Researcher: The target is the beta subunit of a C-deglycosylation enzyme from Microbacteriaceae, with this sequence: MFDRYIIVENSLRNVEDGADIVGFAFEARCGYYRRLILSMVEELAVSVDGEAIPREDVALTVDGTSYSLEDMRTEYTVAWEFGDPATITVRRPGGLTAGPHELGLAEQLRISYIPVPHTPSTTQTQTVAA

The starting design is a 92-residue minibinder: GREREKREIKRFISRTIRPYLRERGRNLEPDLENAVFEFFERFVTVTARARVNGKEAELIALFLKLDGKLVYLEALLKIDGIFHPVMEPQPV

Structure prediction before any mutation:
Amino acid sequence: MFDRYIIVENSLRNVEDGADIVGFAFEARCGYYRRLILSMVEELAVSVDGEAIPREDVALTVDGTSYSLEDMRTEYTVAWEFGDPATITVRRPGGLTAGPHELGLAEQLRISYIPVPHTPSTTQTQTVAA
Amino acid sequence: GREREKREIKRFISRTIRPYLRERGRNLEPDLENAVFEFFERFVTVTARARVNGKEAELIALFLKLDGKLVYLEALLKIDGIFHPVMEPQPV
């Protein structure tokens, strides 16, 4: 239902730290039609060009604060609001080459009245600017 | 263990959730004796039949396991097919 919704179009870009490209980022949405407390987000699995990104290299920024996936497991005071994009940042020295890339995201969400985790996922092509 | 967590959750429902709702005009009467608990690696859920102001309802609550303790994340009252959130997260 929400699969194609979870990646914001035209948001893929490299991330710089001074003169270095240290990774890439894109915008993502909570894949269910309600706000989720961050500890309810069990997984954010990112892939690029078919390559899975290690969990430790993925972070989510909500309201200006960045959380590793491990940080999110115990964060119960912050919510990912429905309809509000959050930034997913991937640590990857050198980032991505300019041009098209296949970007994948799968979420795993604990929803209180659903006995199995909710798992929206999508893959789409986005372009990194030159 | 699981039995301690069940007791803590039932106590939290009785001593925190029920008074919170009562202050807001909702008299929650949950059937905690027959509540269904599900235990996951990081969470515990509880589902209980209930009445709210005499109407049939269902209480659904989600708790996070954190460092050997429980944190209440959310509760929903299902009344006439509609989910009503109850109160914000807090430690148990």

Where does it sit on the target?

Modeller: On a site made mostly of loops. The target offers charged side chains at Arg34, Arg35, Glu42, Arg73 and Arg110, hydroxyls at Ser39, Thr74 and Ser112, and nonpolar or aromatic surface at Ile37, Met40, Tyr76, Tyr113 and Pro115. All structures and changes in binding here are computed, not measured.

Researcher: The first round combines p.Arg42Lys, in a binder loop, with p.Leu64Lys, in strand 4. What happens?

Modeller: The variant is expected to be a much weaker binder. Originally, binder Arg42 hydrogen-bonds to the backbone of target Ser39 and Arg73, while binder Leu64 rests against that serine. With the lysines, no reliable pose emerges. Lysine lacks arginine's branched hydrogen-bonding group and adds charge where leucine has none, so either mutation could be responsible. The starting design remains the parent sequence, on which the next round builds.

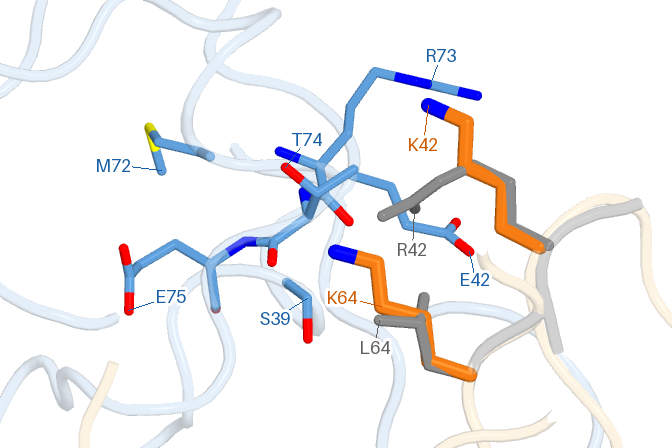
Mutations p.Arg42Lys and p.Leu64Lys laid onto the parent pose near target Ser39, Glu42 and Arg73, with old side chains gray, new ones orange and target residues blue. Dashes in these pictures mark polar contacts in a single prediction; a bond that most other predictions lack is treated as absent in the text.

Researcher: What about p.Glu38Met, in strand 2?

Modeller: It scores above the parent sequence and is carried forward. Binder Glu38 only grazes target Pro115, whereas methionine packs against it. A flexible, nonpolar side chain probably suits the proline ring better than a carboxylate does.

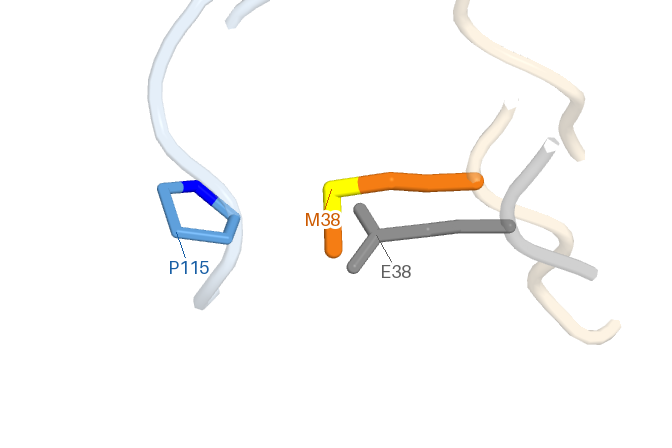
Mutation p.Glu38Met beside target Pro115.

Researcher: With Met38 in place, how does p.Leu66Tyr in strand 4 fare?

Modeller: It is predicted to destabilize the complex greatly and is dropped. Binder Leu66 nestles against target Thr74 and Tyr76. The variant cannot be placed with confidence, so its contacts are unknown, but tyrosine may be too long and rigid for that space.

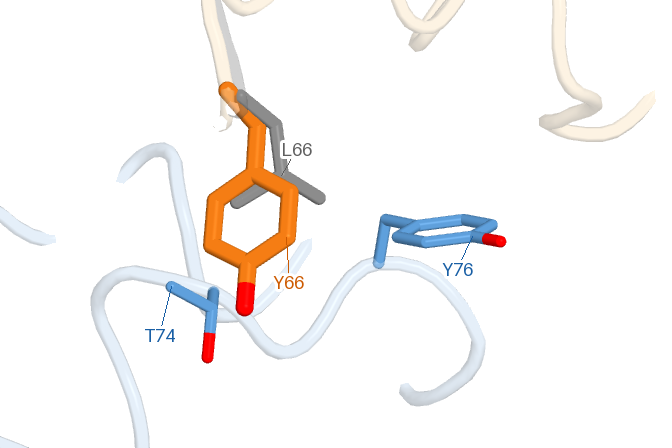
Mutation p.Leu66Tyr overlaid on the parent pose by target Thr74 and Tyr76.

Researcher: And p.Leu64Phe together with p.Glu74His, in strand 5?

Modeller: That pair scores far below the parent sequence. Binder Glu74 forms a salt bridge with target Arg34 and a hydrogen bond with target Ser112. Histidine lacks the negative charge, and phenylalanine might crowd target Ser39, where leucine fits. The variant has no dependable pose, and the two effects cannot be separated.

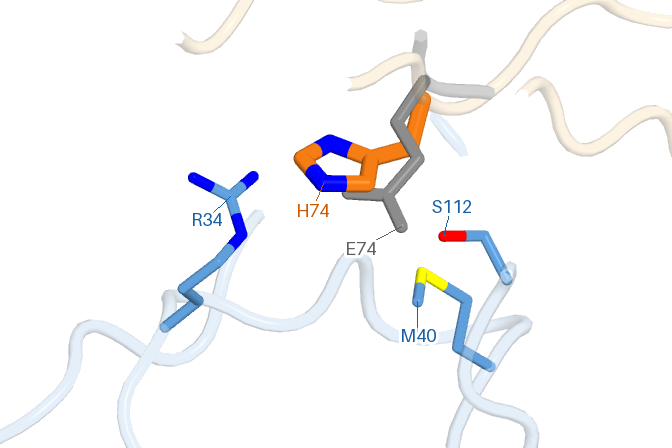
Mutation p.Glu74His on the parent pose, with target Arg34, Met40 and Ser112.

Researcher: What does p.Glu74Asp do alone?

Modeller: A much weaker binder is expected, with no clear placement on the target. Aspartate keeps the charge but is one methylene shorter. This suggests that charge is not enough, and that glutamate's reach toward target Ser112 and Arg34 matters.

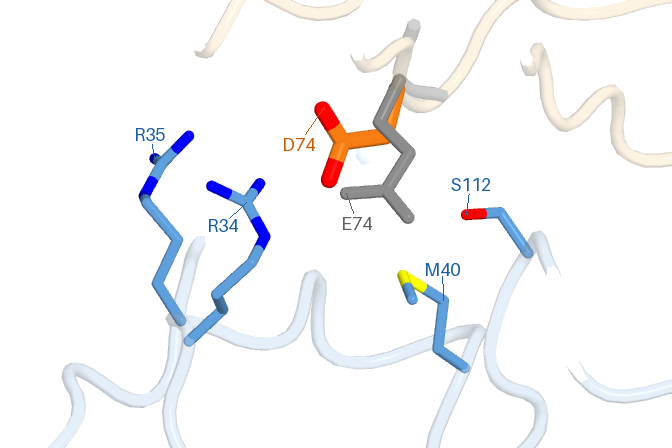
Mutation p.Glu74Asp on the parent pose, among target Arg34, Arg35, Met40 and Ser112.

Researcher: Next is p.Phe40Val, in a binder loop.

Modeller: It scores far below the parent sequence. Binder Phe40 lies against target Arg110, which valine hardly reaches. The parent's salt bridge between binder Arg42 and target Glu42 also disappears. An aromatic face is a good partner for arginine, and this one may also help position the loop.

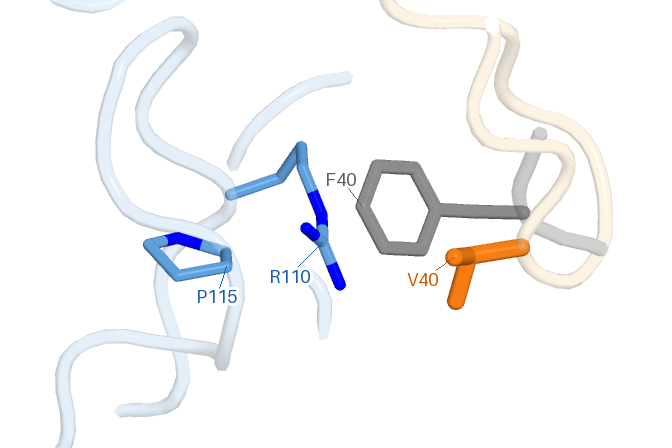
Mutation p.Phe40Val near target Arg110 and Pro115.

Researcher: How does p.Leu66His compare with the parent sequence?

Modeller: It is predicted to destabilize the complex severely. Leucine's packing against target Thr74 and Tyr76 gives way to an uncertain arrangement. Since histidine and tyrosine both do poorly, the position seems to prefer an aliphatic side chain to a ring bearing polar atoms.

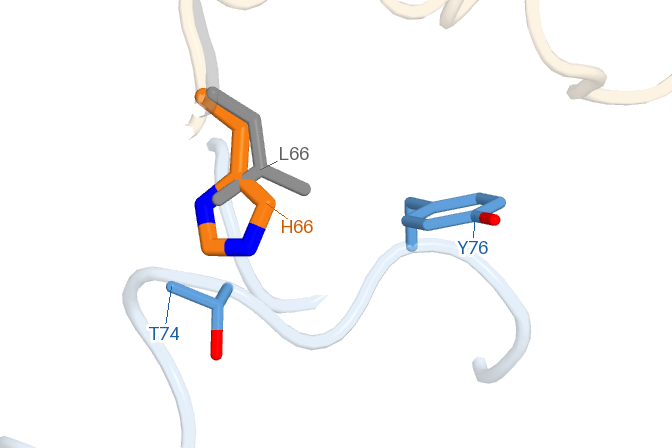
Mutation p.Leu66His superimposed on the parent pose, beside target Thr74 and Tyr76.

Researcher: What follows from p.Glu74Lys?

Modeller: This variant is expected to be a far weaker binder, and it has no trustworthy pose. Lysine would put a positive charge beside target Arg34, where glutamate makes a salt bridge. Repulsion may contribute, although the aspartate result suggests that altered fit alone is costly.

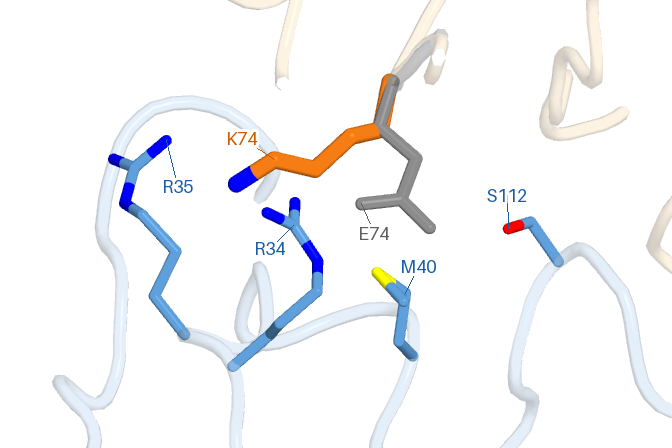
Mutation p.Glu74Lys on the parent pose, near target Arg34, Arg35 and Ser112.

Researcher: This round pairs p.Arg42Gln with p.Phe43Leu, in strand 3.

Modeller: Together they score far below the parent sequence. There, binder Arg42 has its backbone hydrogen bonds and salt bridge, while binder Phe43 touches target Ser39, Glu42 and Arg110. Glutamine removes the charge and leucine the aromatic face. Either loss could matter, and the new contacts are unresolved.

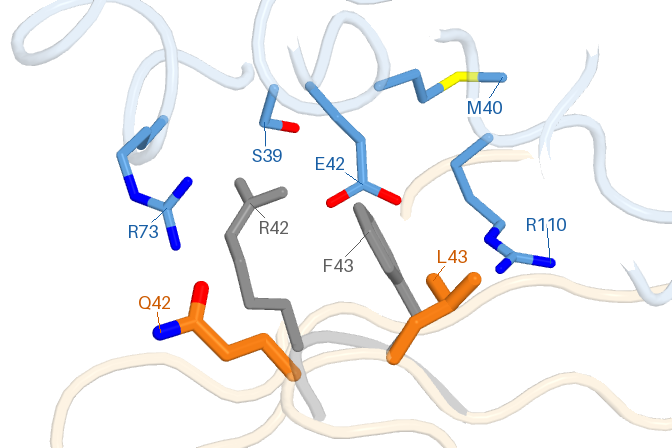
Mutations p.Arg42Gln and p.Phe43Leu on the parent pose, with target Ser39, Glu42, Arg73 and Arg110.

Researcher: What is the prediction for p.Val71Tyr, in strand 5?

Modeller: A much weaker binder is expected. Binder Val71 sits against target Tyr76, as do binder Leu66 and Pro91. The variant finds no convincing pose, perhaps because a large ring cannot fit among those side chains.

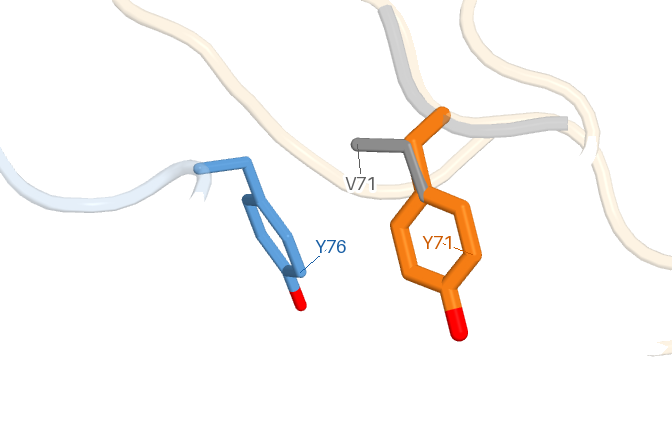
Mutation p.Val71Tyr laid onto the parent pose next to target Tyr76.

Researcher: And p.Phe43Tyr?

Modeller: It scores about level with the parent sequence, so Phe43 stays. Tyrosine keeps the packing against target Glu42 and Arg110 and adds a hydrogen bond to the backbone of target Ser39. However, binder Arg42 loses its own bond to that backbone and its salt bridge, and binder Leu76 loses contact with target Arg34. The gain and losses plausibly cancel.

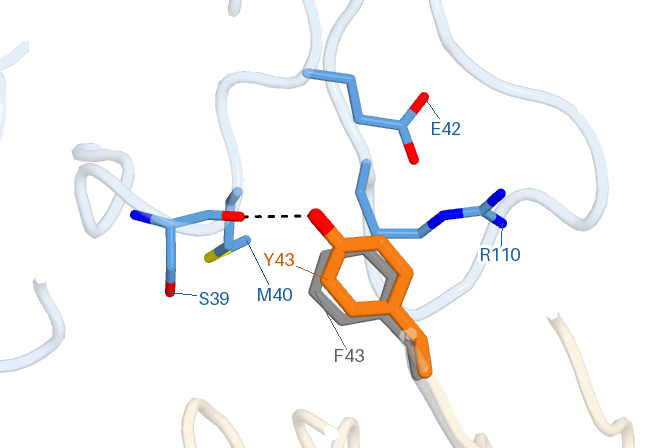
Mutation p.Phe43Tyr with target Ser39, Met40, Glu42 and Arg110.

Researcher: How does p.Glu74Leu turn out?

Modeller: It is predicted to destabilize the complex sharply, leaving the binder's placement unclear. Leucine's side chain can make neither glutamate's hydrogen bond to target Ser112 nor its salt bridge to target Arg34. Nonpolar bulk is apparently no substitute.

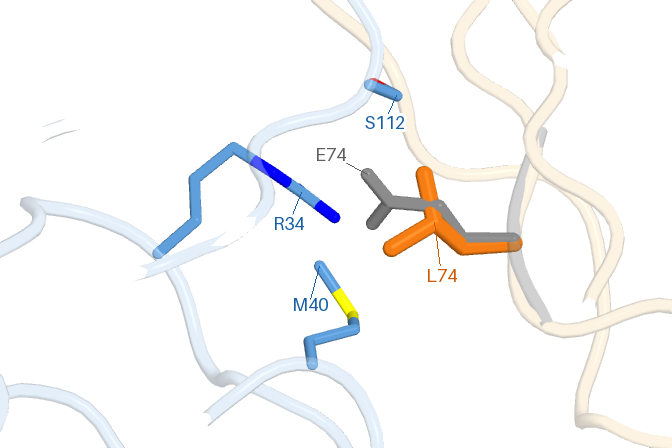
Mutation p.Glu74Leu on the parent pose, beside target Arg34, Met40 and Ser112.

Researcher: What about p.Phe43Val with p.Leu64His?

Modeller: The combination scores far below the parent sequence, and no contacts can be assigned reliably. Valine removes the ring that meets target Glu42 and Arg110, while histidine replaces the leucine against target Ser39. Every variant at binder position 64 so far carries a second mutation, so that leucine's own importance is uncertain.

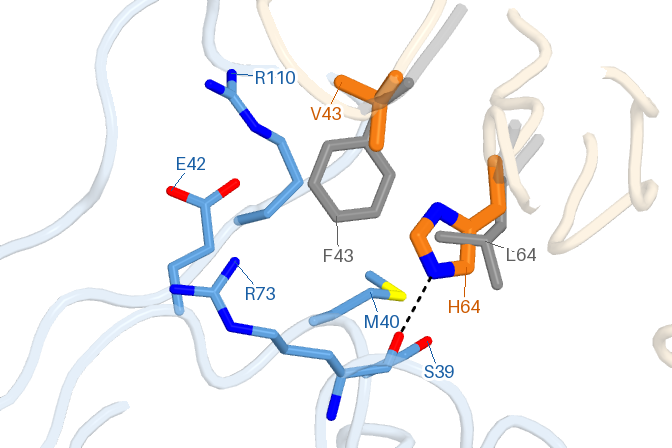
Mutations p.Phe43Val and p.Leu64His near target Ser39, Glu42, Arg73 and Arg110.

Researcher: And p.Arg42Asp by itself?

Modeller: It is expected to make a much weaker binder, with no well-defined pose. Binder Arg42 lies against target Arg73 despite their like charges, so an acid might look attractive. But aspartate cannot donate arginine's hydrogen bonds to the target backbone, and it could repel target Glu42. Those interactions probably outweigh the cost of neighboring positive charges.

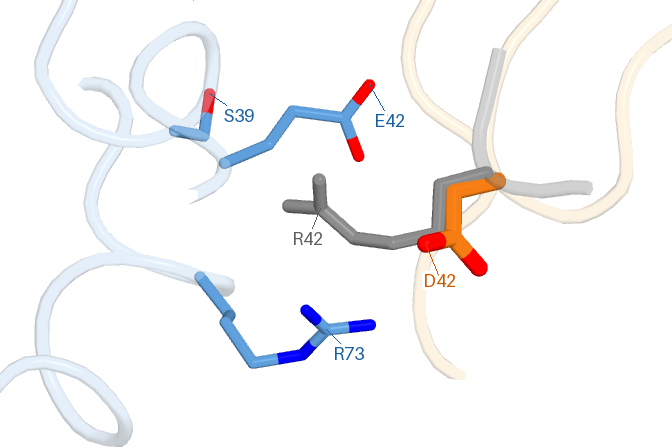
Mutation p.Arg42Asp on the parent pose, with target Ser39, Glu42 and Arg73.

Researcher: The next round combines p.Val36Ser, in strand 2, with p.Glu88Asp, in a loop.

Modeller: This variant is expected to be a much stronger binder and becomes the parent sequence. Binder position 36 has no steady target contact before or after, and Asp88 keeps the salt bridge that glutamate makes with target Arg35. Elsewhere, target Arg34 gains a backbone hydrogen bond with binder Phe83 and loses its salt bridge with binder Glu74. A small rearrangement may explain the gain, but neither mutation can be credited alone. It also suggests that Glu74 matters more for its fit against target Ser112, which persists, than for that salt bridge.

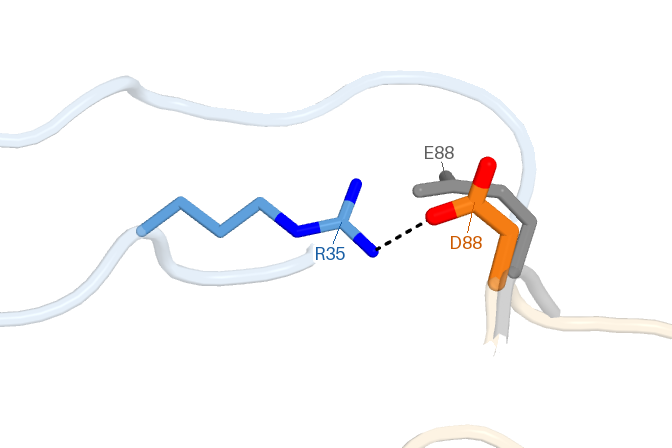
Mutation p.Glu88Asp beside target Arg35.

Researcher: On that parent, what do p.Arg15Lys in helix 1 and p.Gln90Arg in a loop do?

Modeller: Predicted binding is essentially unchanged, and neither is kept. Both positions lack steady contact with the target, with old or new side chains, which fits the neutral result.

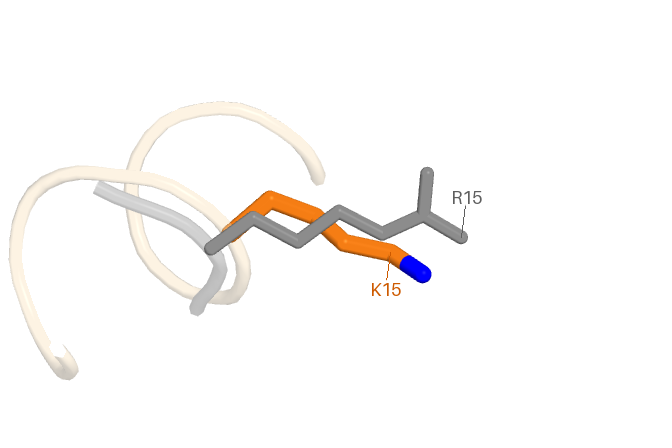
Mutation p.Arg15Lys, with no target residue close enough to draw.

Researcher: How about p.Ile82Glu and p.His84Tyr, in strand 6?

Modeller: They score about the same as the parent sequence, which stays. Binder His84 only brushes target Arg34, and tyrosine makes no lasting contact. Position 82 makes none either way. Side chains alternate sides along a strand, so these two probably point away from the face that binder Phe83 presents to the target.

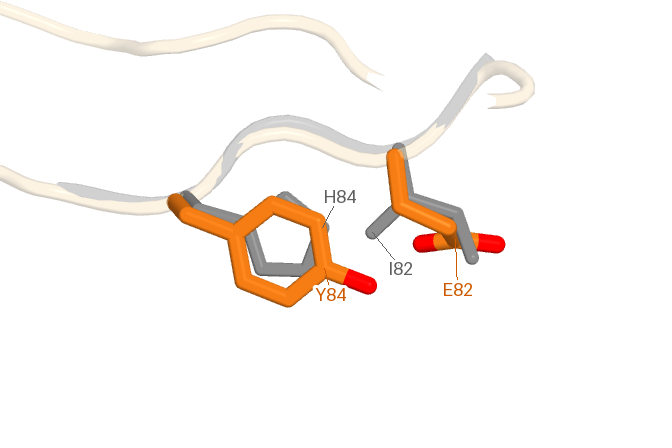
Mutations p.Ile82Glu and p.His84Tyr, with no target residue near enough to show.

Researcher: And p.Glu5Gln in helix 1 with p.Leu77Tyr in strand 5?

Modeller: The pair is predicted to destabilize the complex and is not kept. Neither position contacts the target steadily before or after, yet the backbone hydrogen bond between binder Phe83 and target Arg34 is lost. An indirect shift in the binder is possible, but the contacts do not show which mutation is responsible.

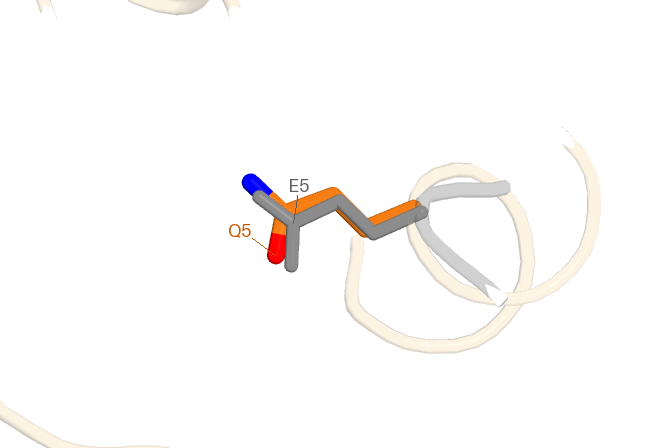
Mutation p.Glu5Gln, with no target residue within drawing range.

Researcher: Which design is best overall?

Modeller: The one carrying p.Val36Ser, p.Glu38Met and p.Glu88Asp. It is expected to be a much stronger binder than the starting design, and its interface is predicted with confidence. Its sequence is: GREREKREIKRFISRTIRPYLRERGRNLEPDLENASFMFFERFVTVTARARVNGKEAELIALFLKLDGKLVYLEALLKIDGIFHPVMDPQPV

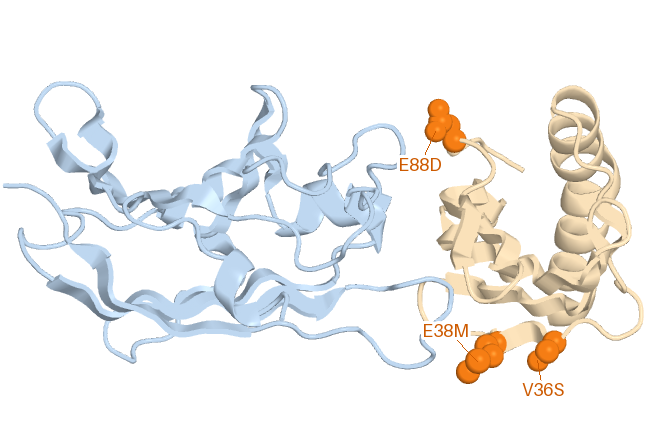
The whole final complex, with the target pale blue, the binder pale orange and side chains that differ from the start as orange spheres.

Researcher: So what does this target want from a binder?

Modeller: The predictions favor well-fitted nonpolar packing around a few specific polar contacts. On the binder, that means Met38 against target Pro115, aromatic rings at 40 and 43 against target Arg110, and compact aliphatic side chains at 66 and 71 against target Tyr76. Binder Ile60, Leu62, Leu76 and Phe83 cover the region around target Ser112 and Tyr113, though no round tests them.

Among the binder's polar residues, they favor Arg42, which reaches the target backbone and target Glu42, and Glu74, which hydrogen-bonds to target Ser112. Binder Asp88, paired with target Arg35, is favored in combination with binder Ser36.

They argue against shrinking binder Phe40, reversing the charge at 42, placing polar rings at 66 or 71, or replacing Glu74, even with aspartate. Positions without target contacts also deserve care, since changing them may alter the modelled interface indirectly.